Nanobody mutations against a bacterial cupin domain-containing protein

The target is a bacterial cupin domain-containing protein, with this sequence: MKTAHLDDMIKGWFVGAFSPTALISDACEVAVKRYKAGDREASHYHRVATEVTLILEGTVRMAGKEWGAGDIVVLEPGDITDFEALTDAVNVVVKTPSVPNDKFLTGV

The starting nanobody, numbered sequentially along its chain, is: EVQLVESGGGLVQPGGSLTLSCAASGSVFSIESMAWYRQAPGKKRELVAGIDDDGPRYYMDSVKGRFTISRDNAKNSVYLQMNSLRAEDTAVYYCAAAVDFKGFTEDYFQYWGQGTLVTVSS

Predicted complex (target, then binder):
């Protein structure tokens, strides 16, 4: 049996092809992300991975829409999104597969 | 694109100090973490110190207490204050930036500067 703590993970990523992590794997990446109201992420897309984002708590803006607790947003390769936390928020993110350097910025 | 330019390297006596600077330009809003790596001749490049939005996150054991990483968001710059320098600190120092930061594994740093040479010798 192995154990870890989320607070020791970088940016909430606890499974994937990186370190530190609870499980090293190239099959997927998993994170729990905690945001403060007003936090933002720049517009981007992925070339290889599919990203599944569950909004566990709070309200966020992604891909031109507002999403609340229980909503799941699936971004396939090439789908473009930015991100803004409209309240404090908690997201669960799964990306498959786990590959380095798969995030591509789209401009301002 | 992100561009990184290092400065501040030079020749210094053992026990001396230097401050390295790294100025970022381009898509700087997208930078999630910055780090200093170093490479001595004939050696693998190694992580020296790293910083993210929550402040300094990593120092290699041999530099703890001697080196301090810091950043100035207004200038989009990161600094490495190097004190109590030793001969084994001689290397080319590289600034690196991650736009998809998940750890200090070198493969997740997408952007690199050209390097600045630090020589510590009597």
């Amino acid at each position: 049996m192995k154990t870890a703590h989320l607070d020791d993970m970088i940016k909430g990523w606890f499974v994937g092809a990186f370190s530190p992590t609870a499980l090293i794997s190239d099959a997927c990446e998993v994170a729990v992300k905690r945001y403060k109201a007003g936090d933002r992420e720049a517009s981007h897309y992925h070339r290889v991975a599919t990203e599944v984002t569950l909004i566990l708590e709070g309200t966020v803006r992604m891909a031109g829409k507002e999403w609340g607790a229980g909503d799941i947003v699936v971004l396939e390769p090439g789908d473009i999104t930015d991100f803004e936390a409209l309240t404090d928020a908690v997201n669960v993110v799964v990306k498959t597969p786990s590959v380095p350097n798969d995030k591509f910025l789209t401009g301002v | 694109e992100v561009q990184l330019v290092e400065s501040g390297g030079g020749l210094v006596q053992p026990g001396g100090s230097l401050t390295l600077s790294c100025a970022a330009s381009g898509s700087v809003f997208s930078i999630e973490s910055m780090a200093w790596y170093r490479q001595a001749p004939g050696k693998k490049r190694e992580l020296v110190a790293g910083i993210d939005d929550d402040g300094p996150r990593y120092y290699m054991d041999s530099v703890k207490g001697r080196f301090t990483i810091s950043r100035d968001n207004a200038k989009n710059s990161v600094y490495l204050q190097m004190n109590s320098l030793r001969a084994e600190d001689t290397a080319v120092y590289y600034c690196a930036a991650a736009v998809d930061f998940k750890g200090f594994t070198e493969d997740y740093f997408q952007y690199w500067g050209q390097g600045t040479l630090v020589t510590v010798s009597s």

All structures and binding outcomes here are computed, not measured.

What happens when the binder changes from K to T at position 102, in CDR3? Computed binding goes down sharply, and the starting design remains the baseline. The lysine lies against target W13 and F18 and forms a salt bridge with E29, despite the target's positive K95 nearby. The threonine variant cannot be placed reliably, but its short, neutral side chain probably supplies neither the reach nor the charge.

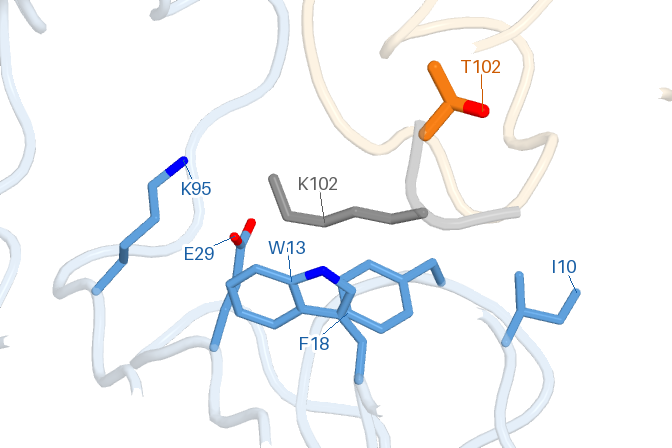
K to T at position 102, with the old side chain gray, the new one orange, and target I10, W13, F18, E29 and K95 blue. Only one of the repeated predictions is pictured each time, with dashes for its possible hydrogen bonds; the text counts only contacts that most of the models share.

How does the binder fare with F to Y at position 29, in CDR1, and Y to W at position 108, in CDR3? It is predicted to bind more tightly and becomes the baseline. Y29 keeps the contact with target A42, adds R40 and E41, and hydrogen bonds to the R40 backbone. W108 retains the hydrogen bond to the target's A17 backbone and the packing against F18 and P100, while its larger ring also reaches target V99. Either mutation could account for the gain, which comes although binder Q110 loses its hydrogen bond to target N101.

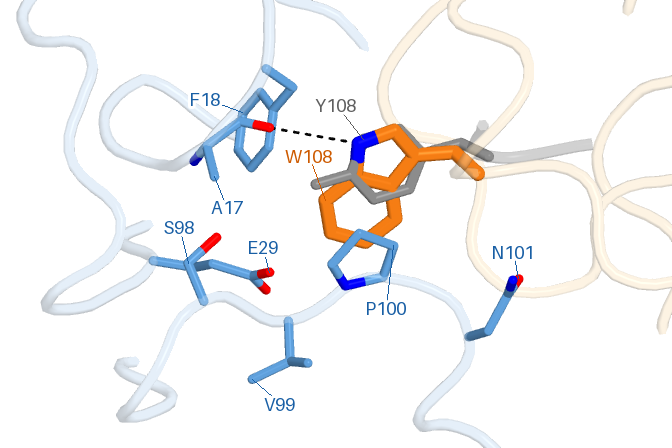
Y to W at position 108, near target A17, F18, V99 and P100.

What follows from P to K at position 56, in CDR2? The mutation is computed to be favorable and is kept. Proline has no lasting contact with the target, and lysine only grazes target D7, while binder D100 loses a salt bridge to target K95. Attraction to the acidic D7 may help, but the contacts do not clearly explain the gain.

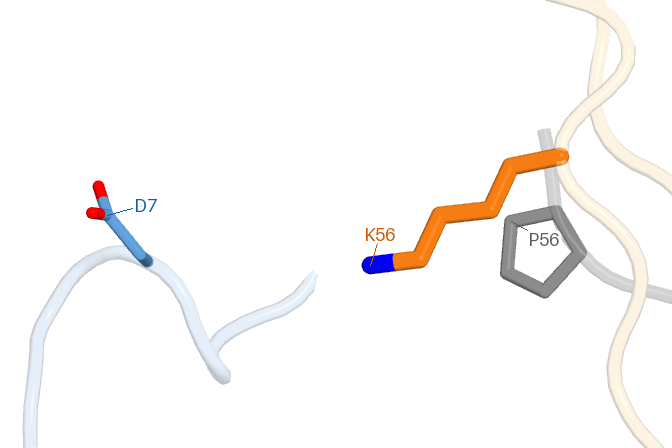
P to K at position 56, with target D7.

What is the effect of F to L at position 101 with W to Y at position 108, both in CDR3? The pair is predicted to impair binding and is dropped. Leucine touches target I10 and K11 just as phenylalanine does. Tyrosine gives up packing against target A17 and V99, and binder T105 loses its hydrogen bond to the target's S19 backbone. The smaller ring at 108 is a plausible cause, though this step does not isolate it.

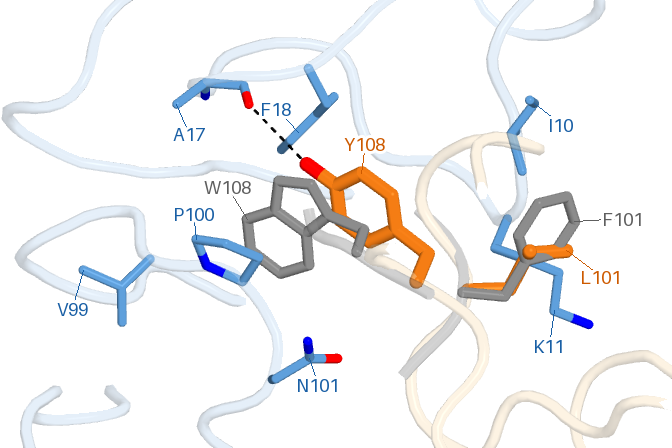
F to L at position 101 and W to Y at position 108, with target I10, K11, A17, F18, V99 and P100.

What if F to L at position 101 comes with G to T at position 103 and T to E at position 105? Computed binding goes up, and all three CDR3 mutations enter the baseline. L101 stays against target I10 and K11. Where glycine makes only glancing contact, T103 rests on target F18 and hydrogen bonds to the S19 backbone. E105 keeps its predecessor's bond to that backbone and also meets F18. Elsewhere, binder D100 regains its salt bridge to target K95, while binder F104 and W108 lose hydrogen bonds to the target backbone. Fuller coverage of F18 may outweigh those losses, but no single mutation can be credited.

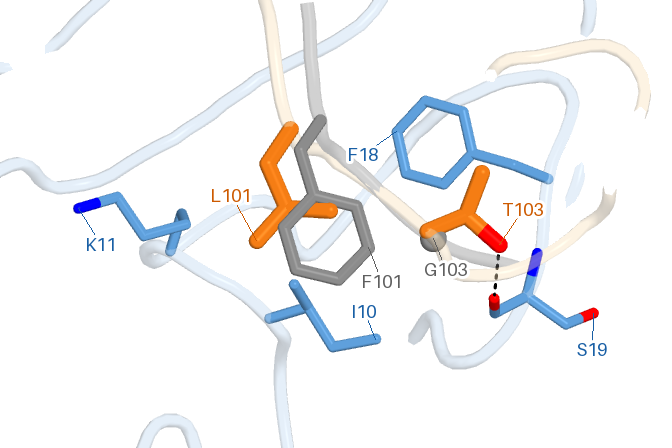
F to L at position 101 and G to T at position 103, with target I10, K11, F18 and S19.

How do T to I at position 103 and Q to Y at position 110, also in CDR3, affect the binder? It is predicted to bind far more weakly, so the baseline stands. Isoleucine contacts target F18 and S19 but has no hydroxyl, and the hydrogen bond to S19 disappears. Y110 only brushes target N101, to which glutamine hydrogen bonds. Binder E105 also loses its hold on F18 and S19, and L101 on target K11, suggesting that the loop sits less well.

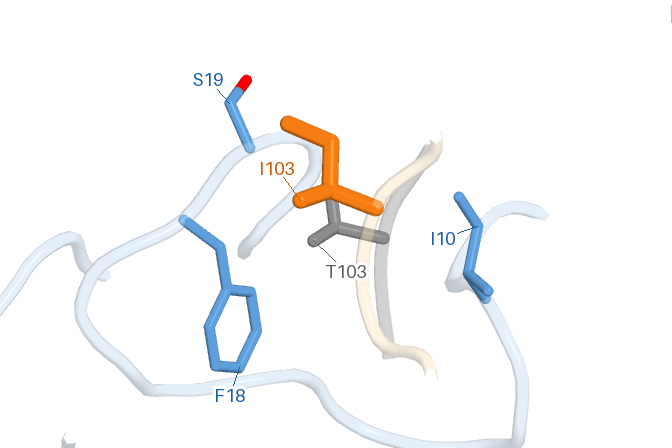
T to I at position 103, with target I10, F18 and S19.

What comes of T to R at position 103 with W to L at position 108? The pair is computed to be strongly unfavorable and is discarded. No dependable bound structure emerges, so the new contacts are unknown. Arginine may be too long for threonine's place beside target F18 and S19, and leucine probably covers less of target A17, F18, V99 and P100 than tryptophan's broad ring.

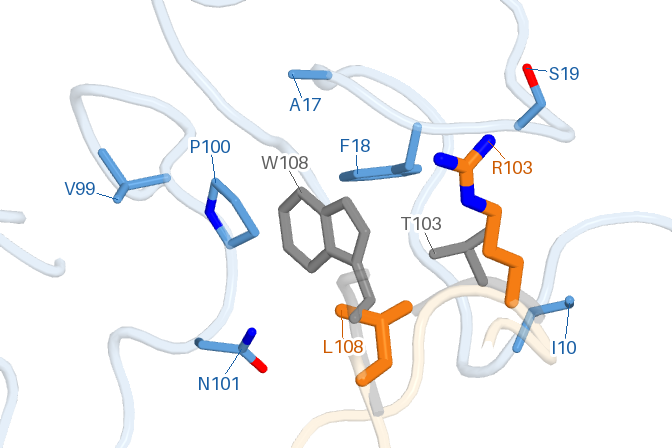
T to R at position 103 and W to L at position 108, with target A17, F18, S19, V99 and P100.

What about T to Y at position 103, D to Q at position 107 and Q to N at position 110, all in CDR3? Computed binding goes down steeply, and none is kept. Again the complex is too uncertain to read. In the baseline, T103 hydrogen bonds to target S19, while Q110 and the D107 backbone bond to target N101. A bulky ring at 103 or a shorter amide at 110 could upset this arrangement.

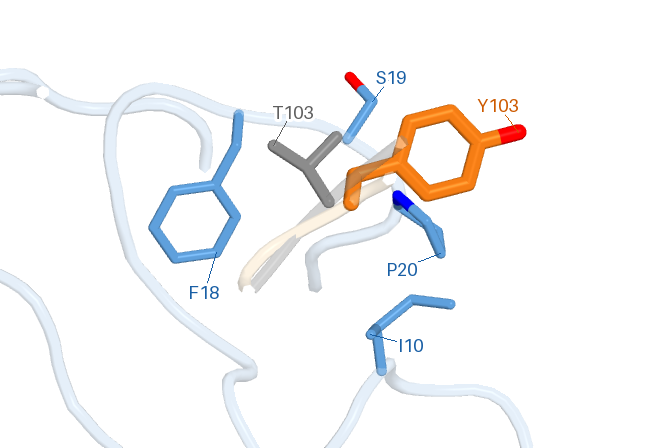
T to Y at position 103, with target I10, F18, S19 and P20.

How does the binder respond to K to P at position 102 with D to G at position 107? The step is predicted to impair binding severely, leaving the baseline unchanged. Proline still touches target W13 and F18 but cannot form the salt bridge with E29, and binder L101 comes away from target I10 and K11. G107 preserves the backbone hydrogen bond to target N101, so position 102 is the likelier cause.

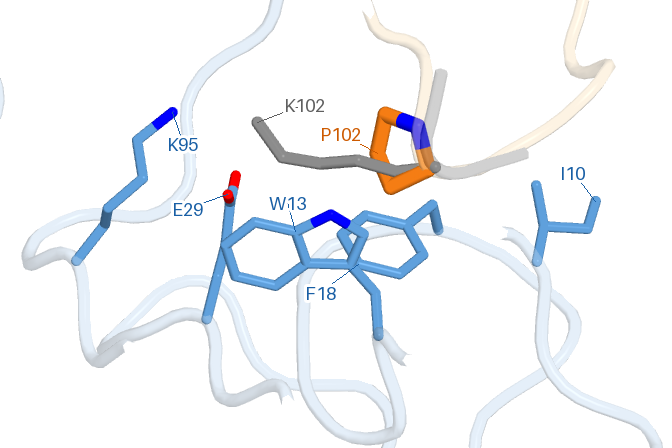
K to P at position 102, with target W13, F18, E29 and K95.

What happens when K to P at position 102 accompanies V to Y at position 99 and Q to A at position 110? This CDR3 variant is predicted to bind much more weakly and is set aside. Y99 reaches target L105, and binder D100 gains salt bridges to target K11 and K103. However, P102 loses target E29, A110 loses target N101, and binder D54 loses its salt bridge to K11. The new contacts apparently cannot compensate.

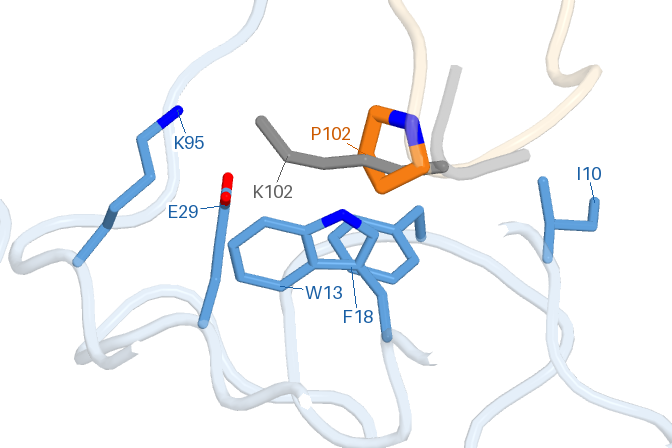
K to P at position 102, beside target I10, W13, F18 and E29.

What results from T to M at position 103 with Q to N at position 110? Computed binding goes down a long way, and the baseline holds. Methionine, like isoleucine, lies against target F18 and S19 without the hydrogen bond, and the shorter N110 has no stable contact with the target. Binder K56 gains a bond to the target's M9 backbone, but L101 and E105 lose packing. Either mutation, or both, could be responsible.

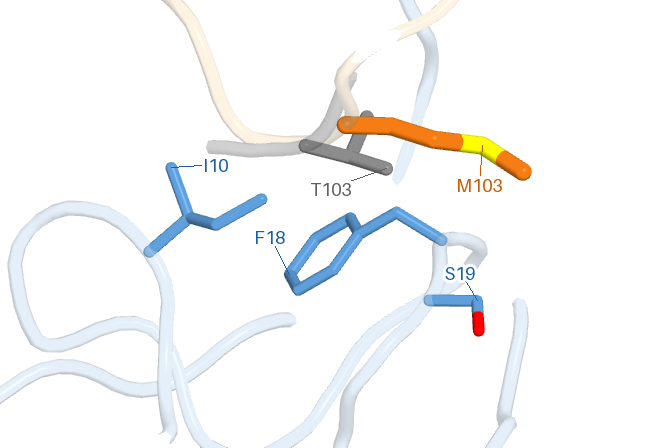
T to M at position 103, with target I10, F18 and S19.

What does D to G at position 107 do alone? Computed binding is essentially unchanged, and D107 stays. The hydrogen bond to target N101 uses the binder's backbone, so it survives removal of the side chain. This strengthens the inference that P102 causes the loss when the two are paired.

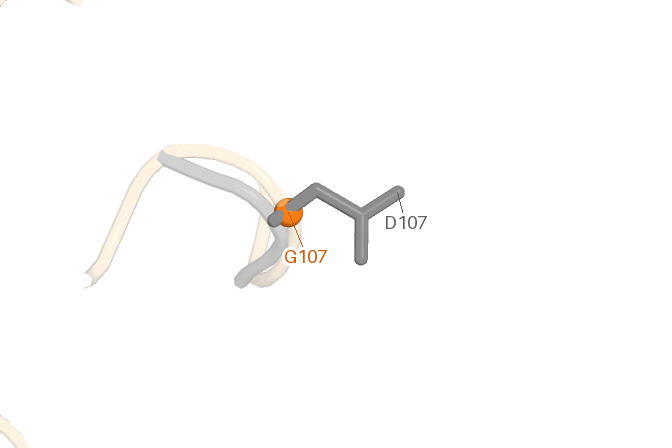
D to G at position 107, with no target residue near enough to be shown.

How do D to E at position 52, in CDR2, and Q to E at position 110 play out? Predicted binding stays about level, and neither is adopted. The longer E52 turns a faint contact with target K11 into a salt bridge, but binder D54 loses its own, so one acid may simply replace another. E110 remains against target N101 without the hydrogen bond, suggesting that this bond is not essential.

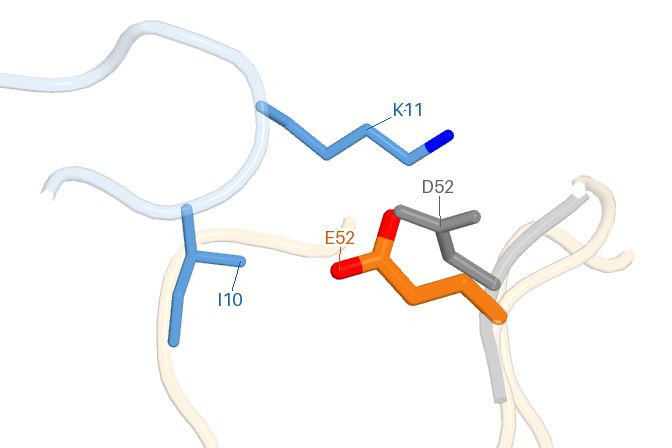
D to E at position 52, with target I10 and K11.

What is the result of K to P at position 102 with just Q to A at position 110? The combination is computed to be highly unfavorable and is not retained. Proline again keeps target W13 and F18 while losing E29, and alanine hardly reaches target N101. Binder L101 and W108 lose contact with target K11 and A17, respectively, so proline's constrained backbone may also distort the loop.

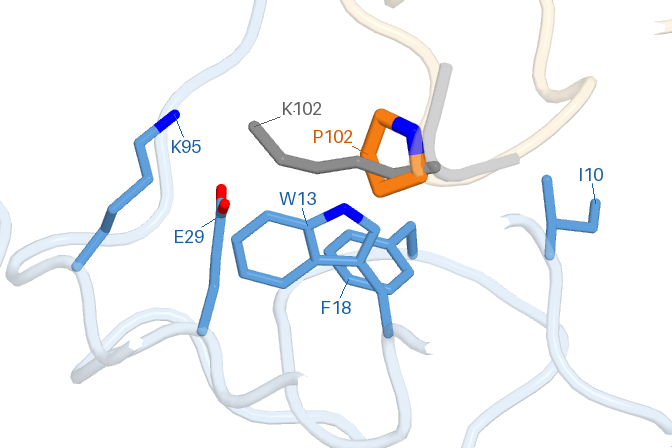
K to P at position 102, near target W13, F18, E29 and K95.

What follows from A to T at position 98 and V to Y at position 99, early in CDR3? The pair is predicted to improve binding and joins the baseline. Neither residue at 98 makes lasting contact with the target. Valine only skims target K103, whereas the larger tyrosine rests against L105. That added hydrophobic contact is a reasonable explanation, although an indirect effect of T98 cannot be excluded.

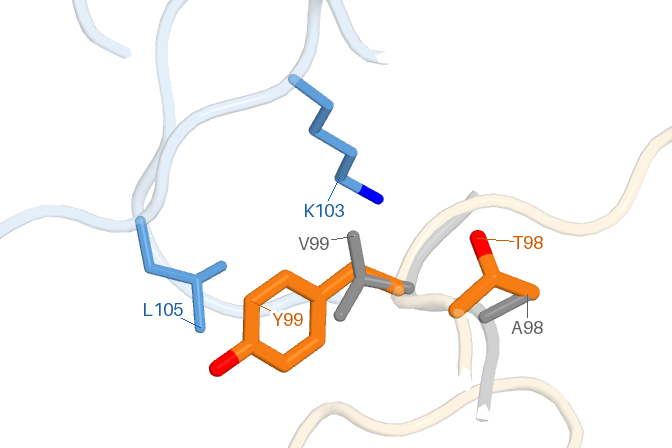
A to T at position 98 and V to Y at position 99, with target K103 and L105.

How does the binder fare with S to T at position 30, in CDR1, and D to G at position 107? The step is computed to be roughly neutral, so the baseline stays. T30 touches target L105 as serine does, and G107 keeps the backbone bond to target N101. Binder Y99 gains contacts with target K103, perhaps offsetting the salt bridges lost by binder E32 and D100.

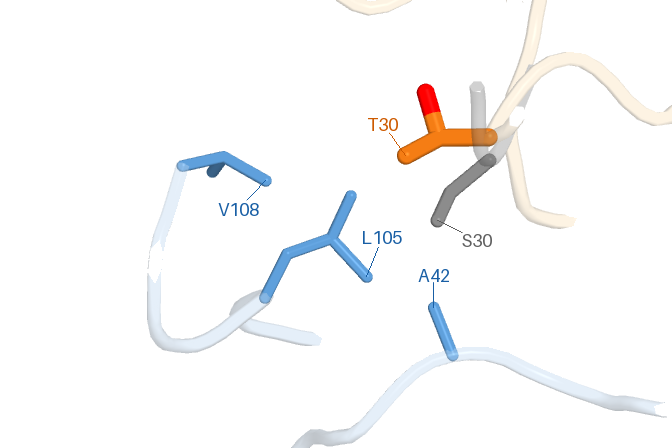
S to T at position 30, with target A42, L105 and V108.

What happens with Y to F at position 29 and K to P at position 102? The binder is predicted to bind far more weakly, and both are rejected. The ring at 29 shifts from target A42 to V108, and binder E32 loses its salt bridge to target K103. Proline once more forfeits the salt bridge to target E29, a loss shared by every P102 variant and probably the main cause.

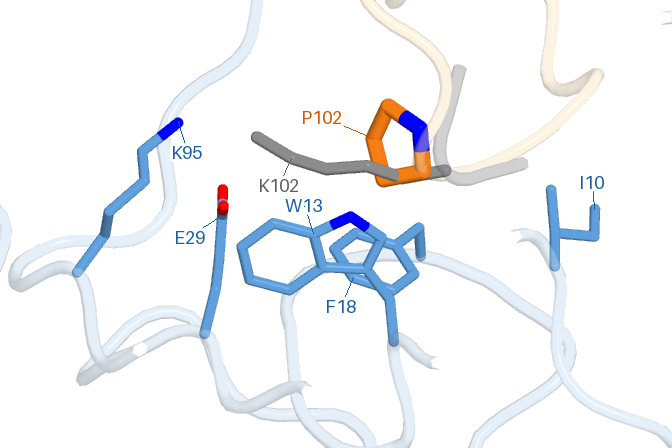
K to P at position 102, with target I10, W13, F18, E29 and K95.

The best design overall carries Y29, K56, T98, Y99, L101, T103, E105 and W108, and is predicted to bind far more tightly than the starting nanobody. Its sequence is: EVQLVESGGGLVQPGGSLTLSCAASGSVYSIESMAWYRQAPGKKRELVAGIDDDGKRYYMDSVKGRFTISRDNAKNSVYLQMNSLRAEDTAVYYCAATYDLKTFEEDWFQYWGQGTLVTVSS

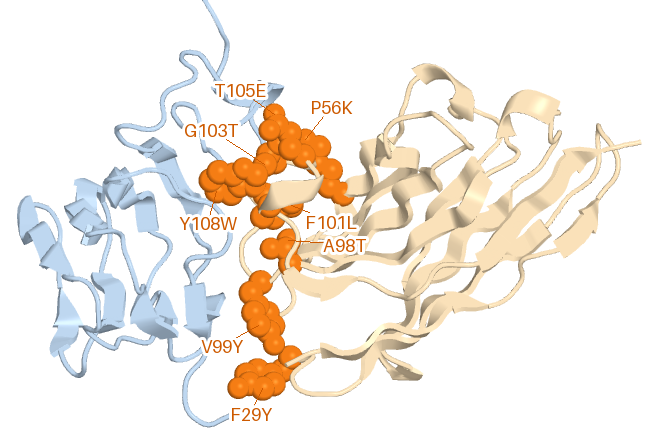
The whole final complex, with the target pale blue, the binder pale orange and the mutated side chains as orange spheres.

Against this target, the predictions favor an interface carried mainly by CDR3 around target F18. The clearest preference is lysine at binder position 102, long enough to lie along target W13 and F18 and charged to pair with E29. Judging from combined mutations, they also favor a small hydroxyl-bearing residue at 103 and glutamate at 105, both bonding to the target's S19 backbone, and a broad aromatic ring at 108. Position 101 suits a hydrophobic side chain against target I10 and K11, and tyrosines at 29 and 99 cover target A42 and L105. Acidic binder residues at 32, 53, 54 and 100 complement the target's lysines, and lysine is preferred to proline at 56 for unclear reasons.

Position 107 tolerates glycine, and 30, 52 and 110 appear to accept threonine, glutamate and glutamate, respectively. The predictions argue against threonine or proline at 102. They also disfavor designs with larger residues at 103 or smaller ones at 108, though those mutations always come alongside others.